# Editing a minibinder against a Nocardioides acyl-CoA thioesterase

A phenylalanine at the end of an accessible β-strand marks the binding site on the target, an acyl-CoA thioesterase from Nocardioides sp. All structures and binding effects described here are computed, and none is measured.

Target sequence: MNDPDPTGRVRPGSARPASYSRVSLAEIARLPQANVHGTLHGGEILKMADSAAGVASRRHCGMTTVTRAIEGASFEVPVEVGSLVYATASVVSTGRTSIRVSVLIENEPLSTPTPGERTRVAEVVFVMVAIGEDGRPVPVPGLAEEPDQPVGESAPTS

Starting binder, 65 residues: GVKFSYKSKLSGTTYRFKFPGDSEELLEMLEAFLEESKKEGKDKELIEDWEEVVEAFKKWAEENQ

Backbone model:
């Protein structure tokens, strides 16, 4: 529908849906990351989430990104040592040079009788900014709607 | 749990936290992220903002013991 650049402005003509850049990282919560109560330090959760946001934003725009801000962090439960921790990052909005990424943190206790079950631990919202070789902000592609199928292709509408 | 919101004077960014633990646990998390960010050489604007957030939270926690 919209022309990518009718006026010579940098186009986001390769707008991408969130599924294009979504990434999930997984780590085992280990003793060096634990506090004295045997749970993962909250700072380690934020560090993991920041890493996931970095990957997702870089995938989205194809450029180096830096974390500009953390707009929100909602924690539900602590993470026990020995849990498998997932960080799933999804782009939720874009500005001209910024990419907002929501990171969902989940844990899967490895000693549970129901392997594979995950508990929501936290959700963190990062504001990432794309930067050029000179370190200045550069425009990013926009966020597209998901297609009917989660394949990122132009499928026929129903 | 703790809910804390702060608008940075430096950047104008609003930071929002919802945390099930007590204020000491949230402070620990905020300080740990700041320390690691400095160690890794993260963006200066983020670090300066986070320093404001940590200080604001300390004052808030003292007032809302």
């Amino acid at each position: 529908m919209n022309d990518p650049d009718p006026t010579g402005r940098v186009r986001p003509g390769s707008a991408r849906p969130a599924s294009y850049s979504r990434v999930s990282l997984a780590e085992i919560a280990r003793l060096p990351q634990a506090n004295v109560h045997g749970t993962l330090h909250g700072g380690e959760i934020l560090k993991m989430a920041d890493s996931a946001a970095g990957v997702a934003s870089r995938r989205h725009c194809g450029m180096t990104t830096v974390t500009r801000a953390i707009e929100g962090a909602s924690f539900e439960v602590p993470v026990e040592v020995g849990s498998l921790v997932y960080a799933t990052a999804s782009v939720v909005s874009t500005g001209r040079t910024s990419i907002r990424v929501s990171v969902l943190i989940e844990n899967e206790p490895l000693s549970t009788p129901t392997p594979g079950e995950r508990t929501r631990v936290a959700e963190v919202v990062f504001v990432m900014v794309a930067i050029g070789e000179d370190g200045r902000p550069v425009p990013v592609p926009g966020l597209a709607e998901e297609p009917d199928q989660p394949v990122g292709e132009s499928a026929p509408t129903s | 749990g703790v809910k804390f919101s702060y608008k940075s004077k430096l950047s104008g960014t609003t930071y929002r936290f919802k945390f099930p633990g007590d204020s000491e646990e949230l402070l620990e998390m905020l300080e740990a992220f700041l320390e690691e960010s400095k160690k890794e050489g993260k963006d200066k604007e983020l670090i300066e903002d986070w320093e404001e957030v940590v200080e604001a939270f300390k004052k808030w926690a003292e007032e809302n013991q």

The binder's second strand pairs with the target's backbone at Glu71, Ala73 and Phe75. Its two helices cover the target's neighbouring Leu46 and Ile70, with salt bridges to target Lys47, Asp50 and Arg68 around the rim. Each mutant is made from, and compared with, the best design so far, called the reference.

## Phe33Val

Carrying Phe33Val, the binder is predicted to bind far worse than the starting design, which remains the reference. Phe33 reaches from the binder's first helix to target Leu46 and Ile70, whereas valine reaches only Leu46. The shorter side chain probably leaves a gap in the hydrophobic packing.

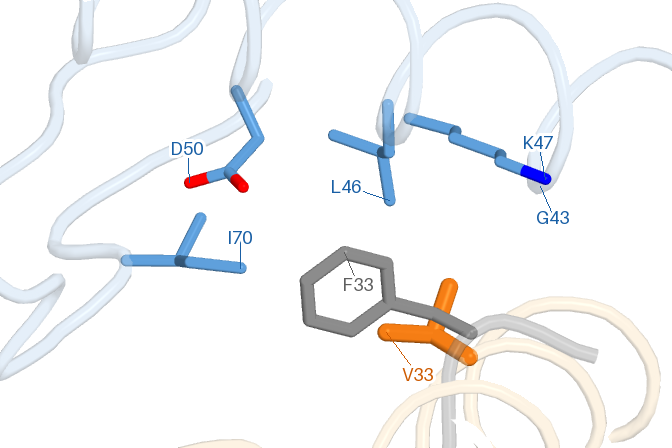
Phe33Val, with the old side chain gray, the new one orange, and target residues including Leu46 and Ile70 blue. The close-ups each come from a single predicted structure, whose polar contacts are dashed; a bond that most other predictions lack is treated as absent in the text.

## Glu36Ser, Glu45Asp and Leu46Phe

These edits bring a predicted affinity gain, and all three enter the reference. In the binder's second helix, Phe46 keeps leucine's contacts with target Thr67 and Ala69 and adds Arg68 and Ile70. Ser36 and Asp45 give up salt bridges to target Lys47 and Arg68, respectively. Elsewhere, binder Phe33 gains target Lys47 and Asp50, and binder Asp43 meets target Val66. Broader packing plausibly outweighs the lost charge pairs, though no edit is tested alone.

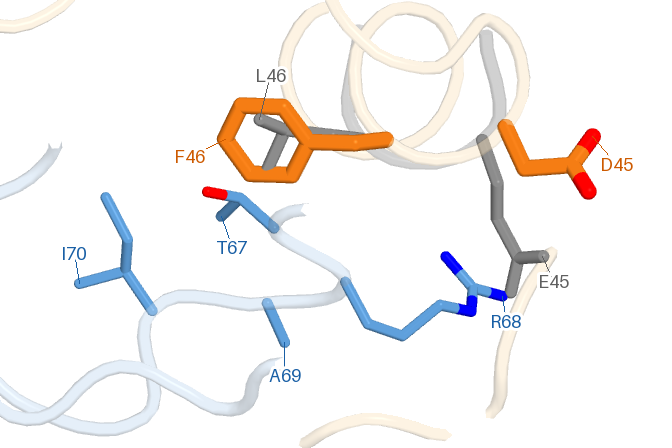
Leu46Phe and Glu45Asp beside target Thr67, Arg68, Ala69 and Ile70.

## Asp43Glu

When introduced into this binder, Asp43Glu has essentially no effect on predicted binding and is not kept. Either acid lets this loop position rest against target Val66, so the extra methylene appears to add little.

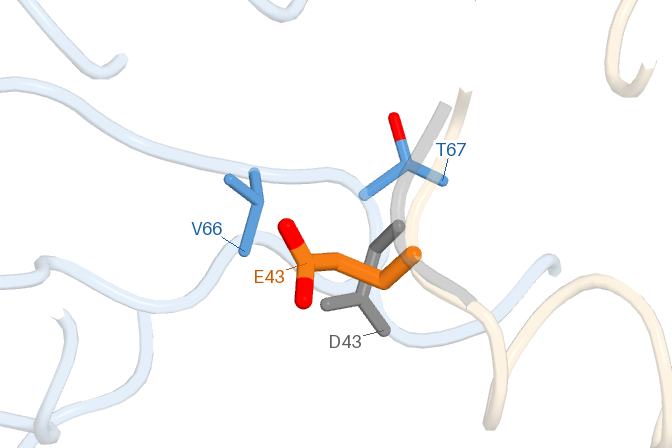
Asp43Glu beside target Val66 and Thr67.

## Tyr15Glu, Glu28Leu and Phe33Val

The computed interface for this mutant is far worse than that of the reference. Binder Tyr15 lies against target Ala69 and Ile70, which glutamate only grazes. Val33 retains just a brush with target Leu46, and Leu28 loses a faint contact with target His41. A new salt bridge from binder Asp45 to target Arg68 does not compensate. Losing two aromatic rings is the likely cause, consistent with Phe33Val alone.

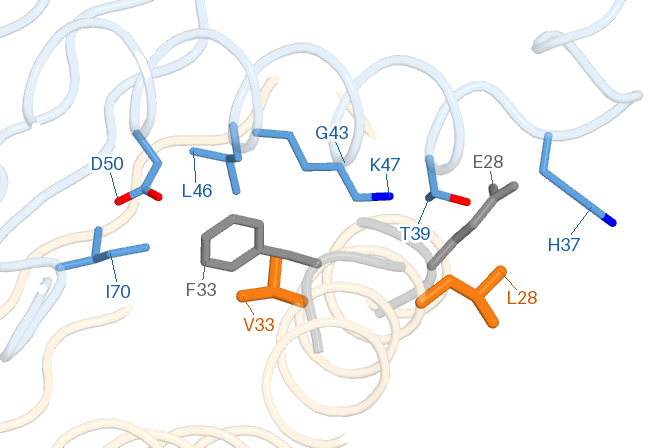
Phe33Val and Glu28Leu with target residues including His37, Thr39, Leu46 and Ile70.

## Lys44Gln

With Lys44Gln, the binder is expected to bind like the reference, which stays unchanged. Neither side chain at this second-helix position makes lasting contact with the target, which probably explains the tolerance.

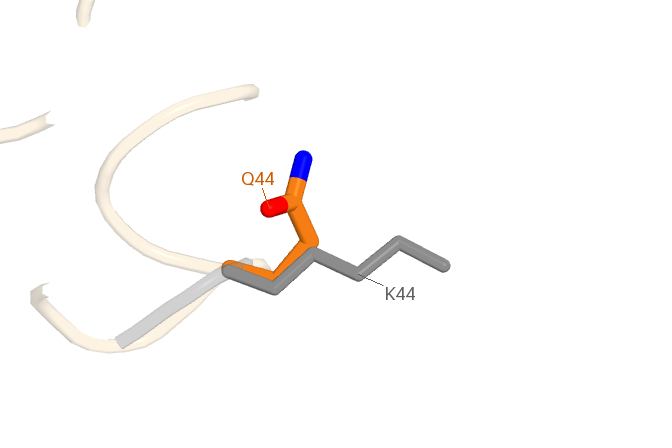
Lys44Gln, with no target residue near enough to draw.

## Lys18Arg, Glu28Leu and Phe46Tyr

This combination registers a large predicted affinity loss and is dropped. Binder Arg18 preserves the strand pairing and hydrogen-bonds to target Ser74, while Leu28 has no settled partner. Tyr46 loses phenylalanine's contact with target Ile70, and binder Asp43 leaves target Val66. The added hydroxyl may fit poorly against this patch, but the other edits could share the blame.

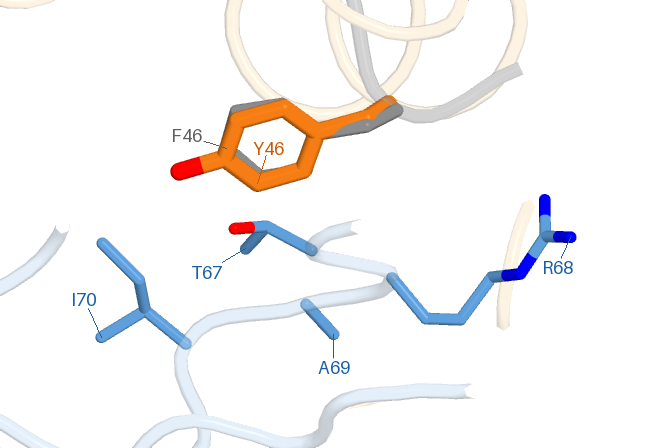
Phe46Tyr beside target Thr67, Arg68, Ala69 and Ile70.

## Lys18Met, Pro20Ala and Lys42Glu

Introduced together, these edits severely impair modelled binding and are not kept. Binder Met18 makes backbone hydrogen bonds with target Ala73 and Ser74, in place of Ala73 and Phe75. Ala20 bonds to the backbone of target Phe75 but lacks proline's packing there. Glu42 replaces a salt bridge to target Asp50 with two neighbouring negative charges. Repulsion and altered pairing may both contribute, despite new packing between binder Glu40 and target Lys47.

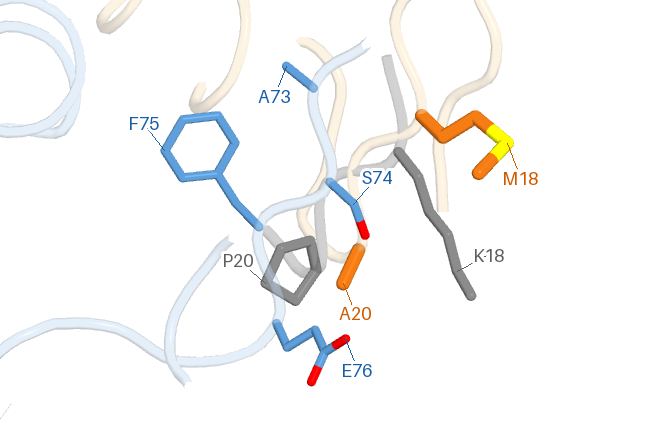
Lys18Met and Pro20Ala along target Ala73, Ser74, Phe75 and Glu76.

## Thr13His, Glu28Ser and Ala32Ser

The predicted interface for this mutant is better than that of the reference, and all three edits carry forward. In the binder's second strand, His13 sits against target Ala69 as threonine does. In its first helix, Ser28 turns a glancing contact with target His41 into a hydrogen bond, while Ser32 only skims target His41 and Gly43. The new bond is a plausible source of the gain, although it is not isolated.

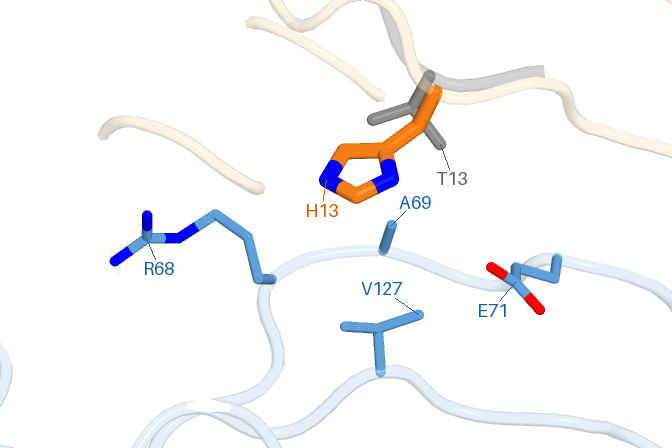
Thr13His among target Arg68, Ala69, Glu71 and Val127.

## Phe17His, Lys18Val and Phe33Met

Carrying these edits, the binder is predicted to bind worse, so the reference stands. Met33 touches the same target residues as phenylalanine, His17 adds target Phe75, and Val18 keeps its backbone bonds but loses packing with target Ser74. Nearby, binder His13 gains target Glu71 and Val127, binder Tyr15 trades target Ala69 for Gly72, and binder Trp50 leaves target Leu46. These mixed changes do not clearly explain the decline.

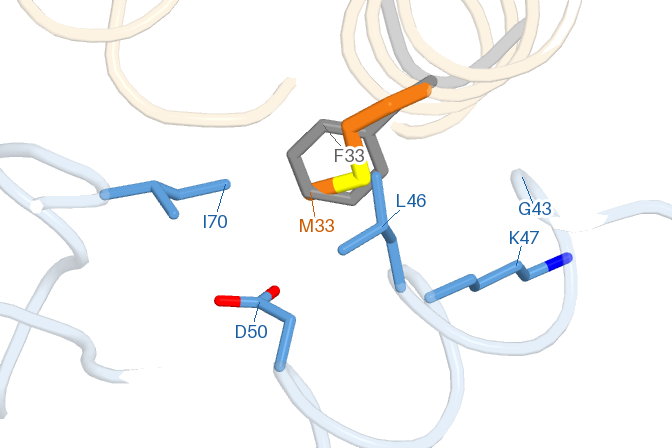
Phe33Met facing target Leu46, Lys47, Asp50 and Ile70.

## His13Asn, Arg16Ile and Met29Phe

The prediction flags a large affinity loss for this set, which is discarded. The binder cannot be placed reliably, so its new contacts are unknown. In the reference, His13 touches target Ala69, Arg16 pairs with the target strand, and Met29 nestles among target Gly42, Leu46 and Phe75. A rigid ring might crowd the space that flexible methionine fills, but this is conjecture.

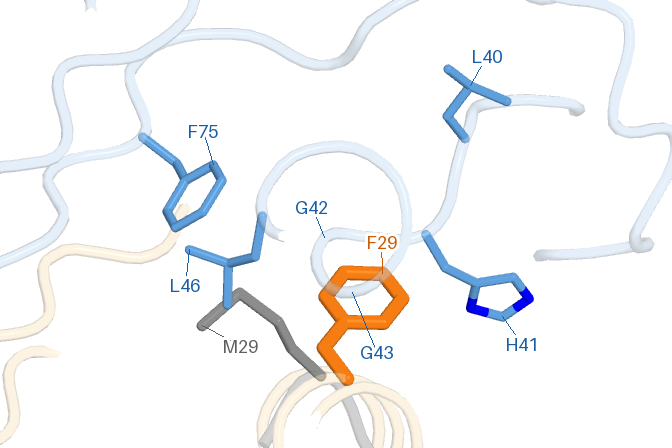
Met29Phe with target residues including Gly42, Leu46 and Phe75.

## Arg16Leu, Pro20Asn and Phe46His

In this binder, these edits greatly weaken predicted binding, and none is kept. Leu16 touches target Glu71 but loses the backbone bonds to Glu71 and Ala73. Asn20 takes over the backbone bond to target Phe75 from binder Lys18. His46 hydrogen-bonds to target Thr67 but gives up Arg68, Ala69 and Ile70. Frayed pairing and reduced packing probably outweigh the gains, which include a bond from binder Tyr15 to the backbone of target Arg68.

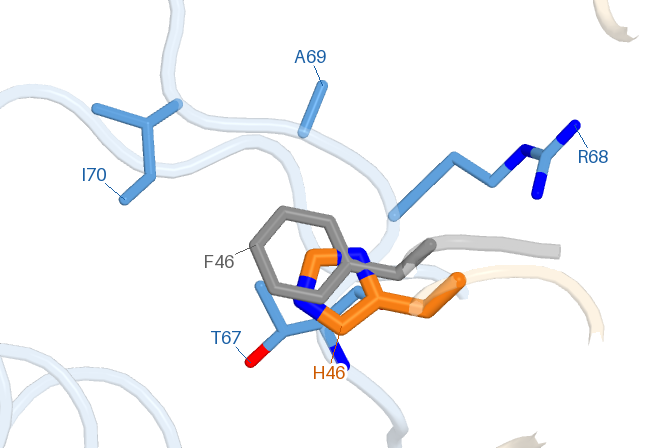
Phe46His beside target Thr67, Arg68, Ala69 and Ile70.

## Phe33Lys

The modelled interface for Phe33Lys is worse than that of the reference, so phenylalanine stays. Lysine still reaches target Leu46 and Ile70 and forms a salt bridge with target Asp50, while binder Trp50 loses target Leu46. A charge pair apparently cannot make up for a broad nonpolar ring here, perhaps because partly burying a charge is costly.

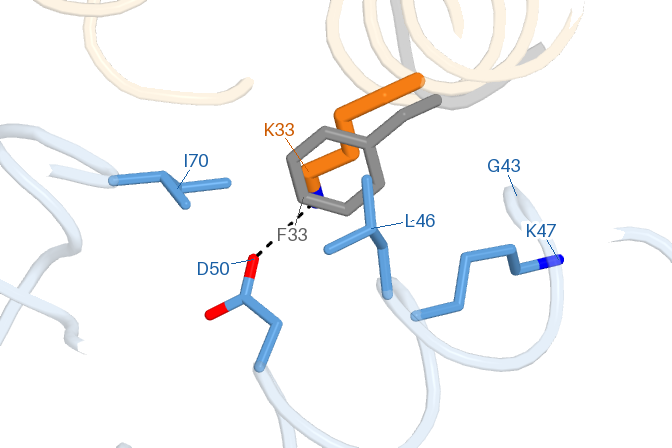
Phe33Lys facing target Leu46, Lys47, Asp50 and Ile70.

## Trp50Phe

Carrying Trp50Phe, the binder is predicted to bind better and becomes the reference. The smaller ring in the second helix keeps target Ile70 and lets go of target Leu46. The gain belongs to this edit, but the contacts do not explain it. Phenylalanine may simply fit more easily among the surrounding rings.

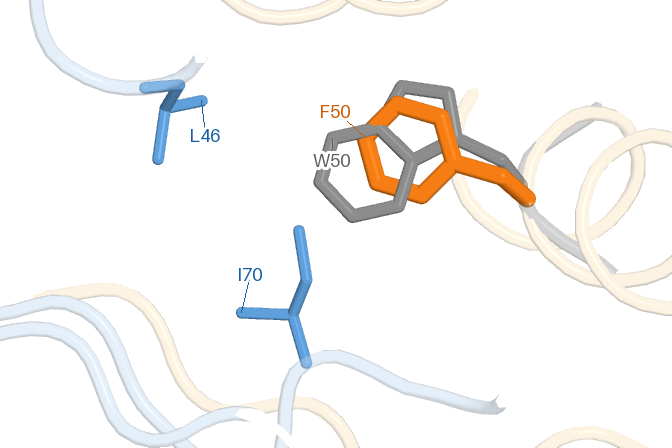
Trp50Phe near target Leu46 and Ile70.

## Ser32Asp

Ser32Asp comes out neutral for predicted affinity and is not adopted. Serine only brushes target His41 and Gly43, and aspartate makes no persistent contact, suggesting that this binder position contributes little directly.

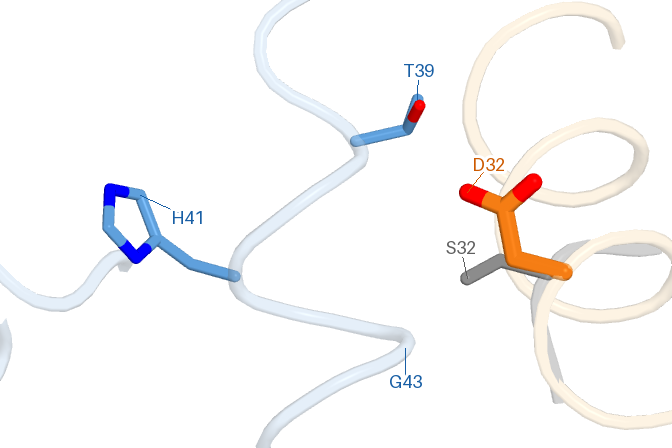
Ser32Asp near target Thr39, His41 and Gly43.

## Pro20Thr, Asp43Gln and Asp49Ser

When introduced together, these edits impair computed binding, and the reference holds. Binder Thr20 exchanges proline's packing against target Phe75 for hydrogen bonds to the backbone of Phe75 and Glu76, and it also leans on Glu76. Gln43 still meets target Val66. Ser49 loses the salt bridge from the second helix to target Arg68. That loss, or the missing proline ring, may account for the result.

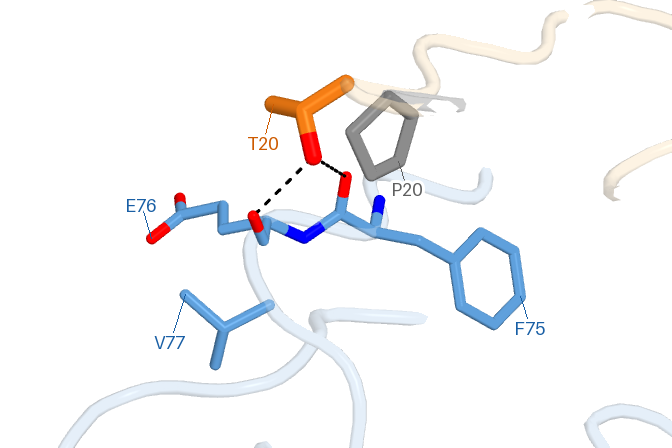
Pro20Thr beside target Phe75, Glu76 and Val77.

## Arg16Glu

The predicted interface for Arg16Glu is about equal to that of the reference, and arginine is retained. The backbone bonds to target Glu71 and Ala73 survive the charge reversal, suggesting that pairing matters more than charge at this binder position.

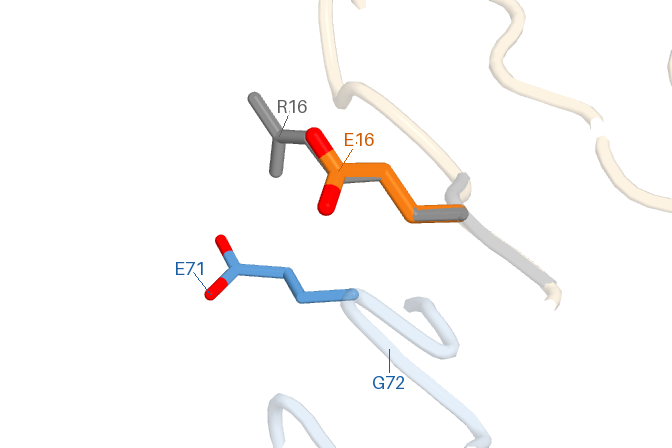
Arg16Glu beside target Glu71 and Gly72.

## Ser11Thr, Lys42Asn and Phe50Asp

With these edits, the binder is expected to bind far worse than the reference, and they are discarded. No dependable bound arrangement emerges. In the reference, Ser11 grazes target Arg68, Lys42 pairs with target Asp50, and Phe50 covers target Ile70. Putting a charge in that hydrophobic cluster while removing a salt bridge could disrupt the interface, though the effects cannot be separated.

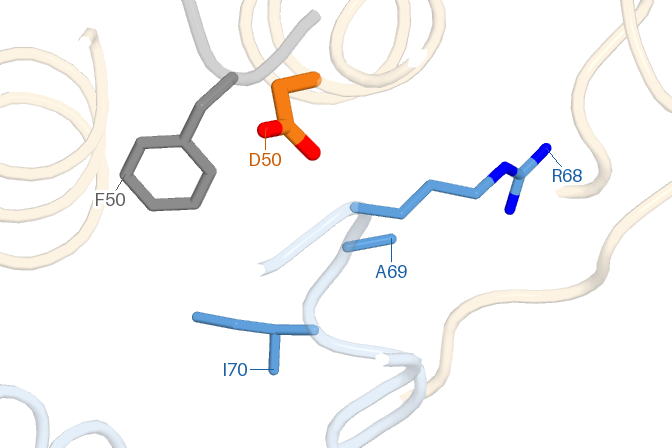
Phe50Asp with target Arg68, Ala69 and Ile70.

## The resulting design

The best design is the reference established by Trp50Phe, which also carries Thr13His, Glu28Ser, Ala32Ser, Glu36Ser, Glu45Asp and Leu46Phe. It is predicted to bind far better than the starting binder, and its interface is modelled with confidence.

Final sequence: GVKFSYKSKLSGHTYRFKFPGDSEELLSMLESFLESSKKEGKDKDFIEDFEEVVEAFKKWAEENQ

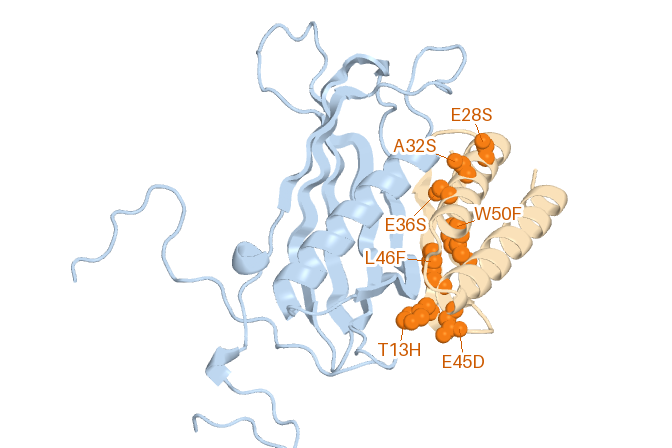
The whole final complex, with the target pale blue, the binder pale orange, and side chains that differ from the start as orange spheres.

## What this target wants from a binder

The predictions favor a binder strand that pairs, through positions 16 and 18, with the backbone of target Glu71, Ala73 and Phe75. Position 16 accepts either arginine or glutamate. Alongside it, binder Phe17 covers target Ala73, and nonpolar binder residues Phe19, Pro20 and Met29 gather around target Phe75.

They also favor aromatic rings around target Ile70, supplied by binder Tyr15, Phe33, Phe46 and Phe50. Single edits give the firmest evidence: phenylalanine does better than valine or lysine at 33, and better than tryptophan at 50.

At the rim, the favored design pairs binder Ser28 with target His41, and binder Glu40, Lys42 and Asp49 with target Lys47, Asp50 and Arg68, respectively. Binder positions 32, 43 and 44 tolerate the polar swaps tested singly.

The predictions argue against small or charged side chains in the aromatic cluster. Less certainly, because these edits come in groups, they argue against polar rings at binder position 46, a ring at 29, replacing Pro20, and an acid facing target Asp50. New hydrogen bonds or salt bridges are not expected to help when they come at the cost of nonpolar packing or strand pairing.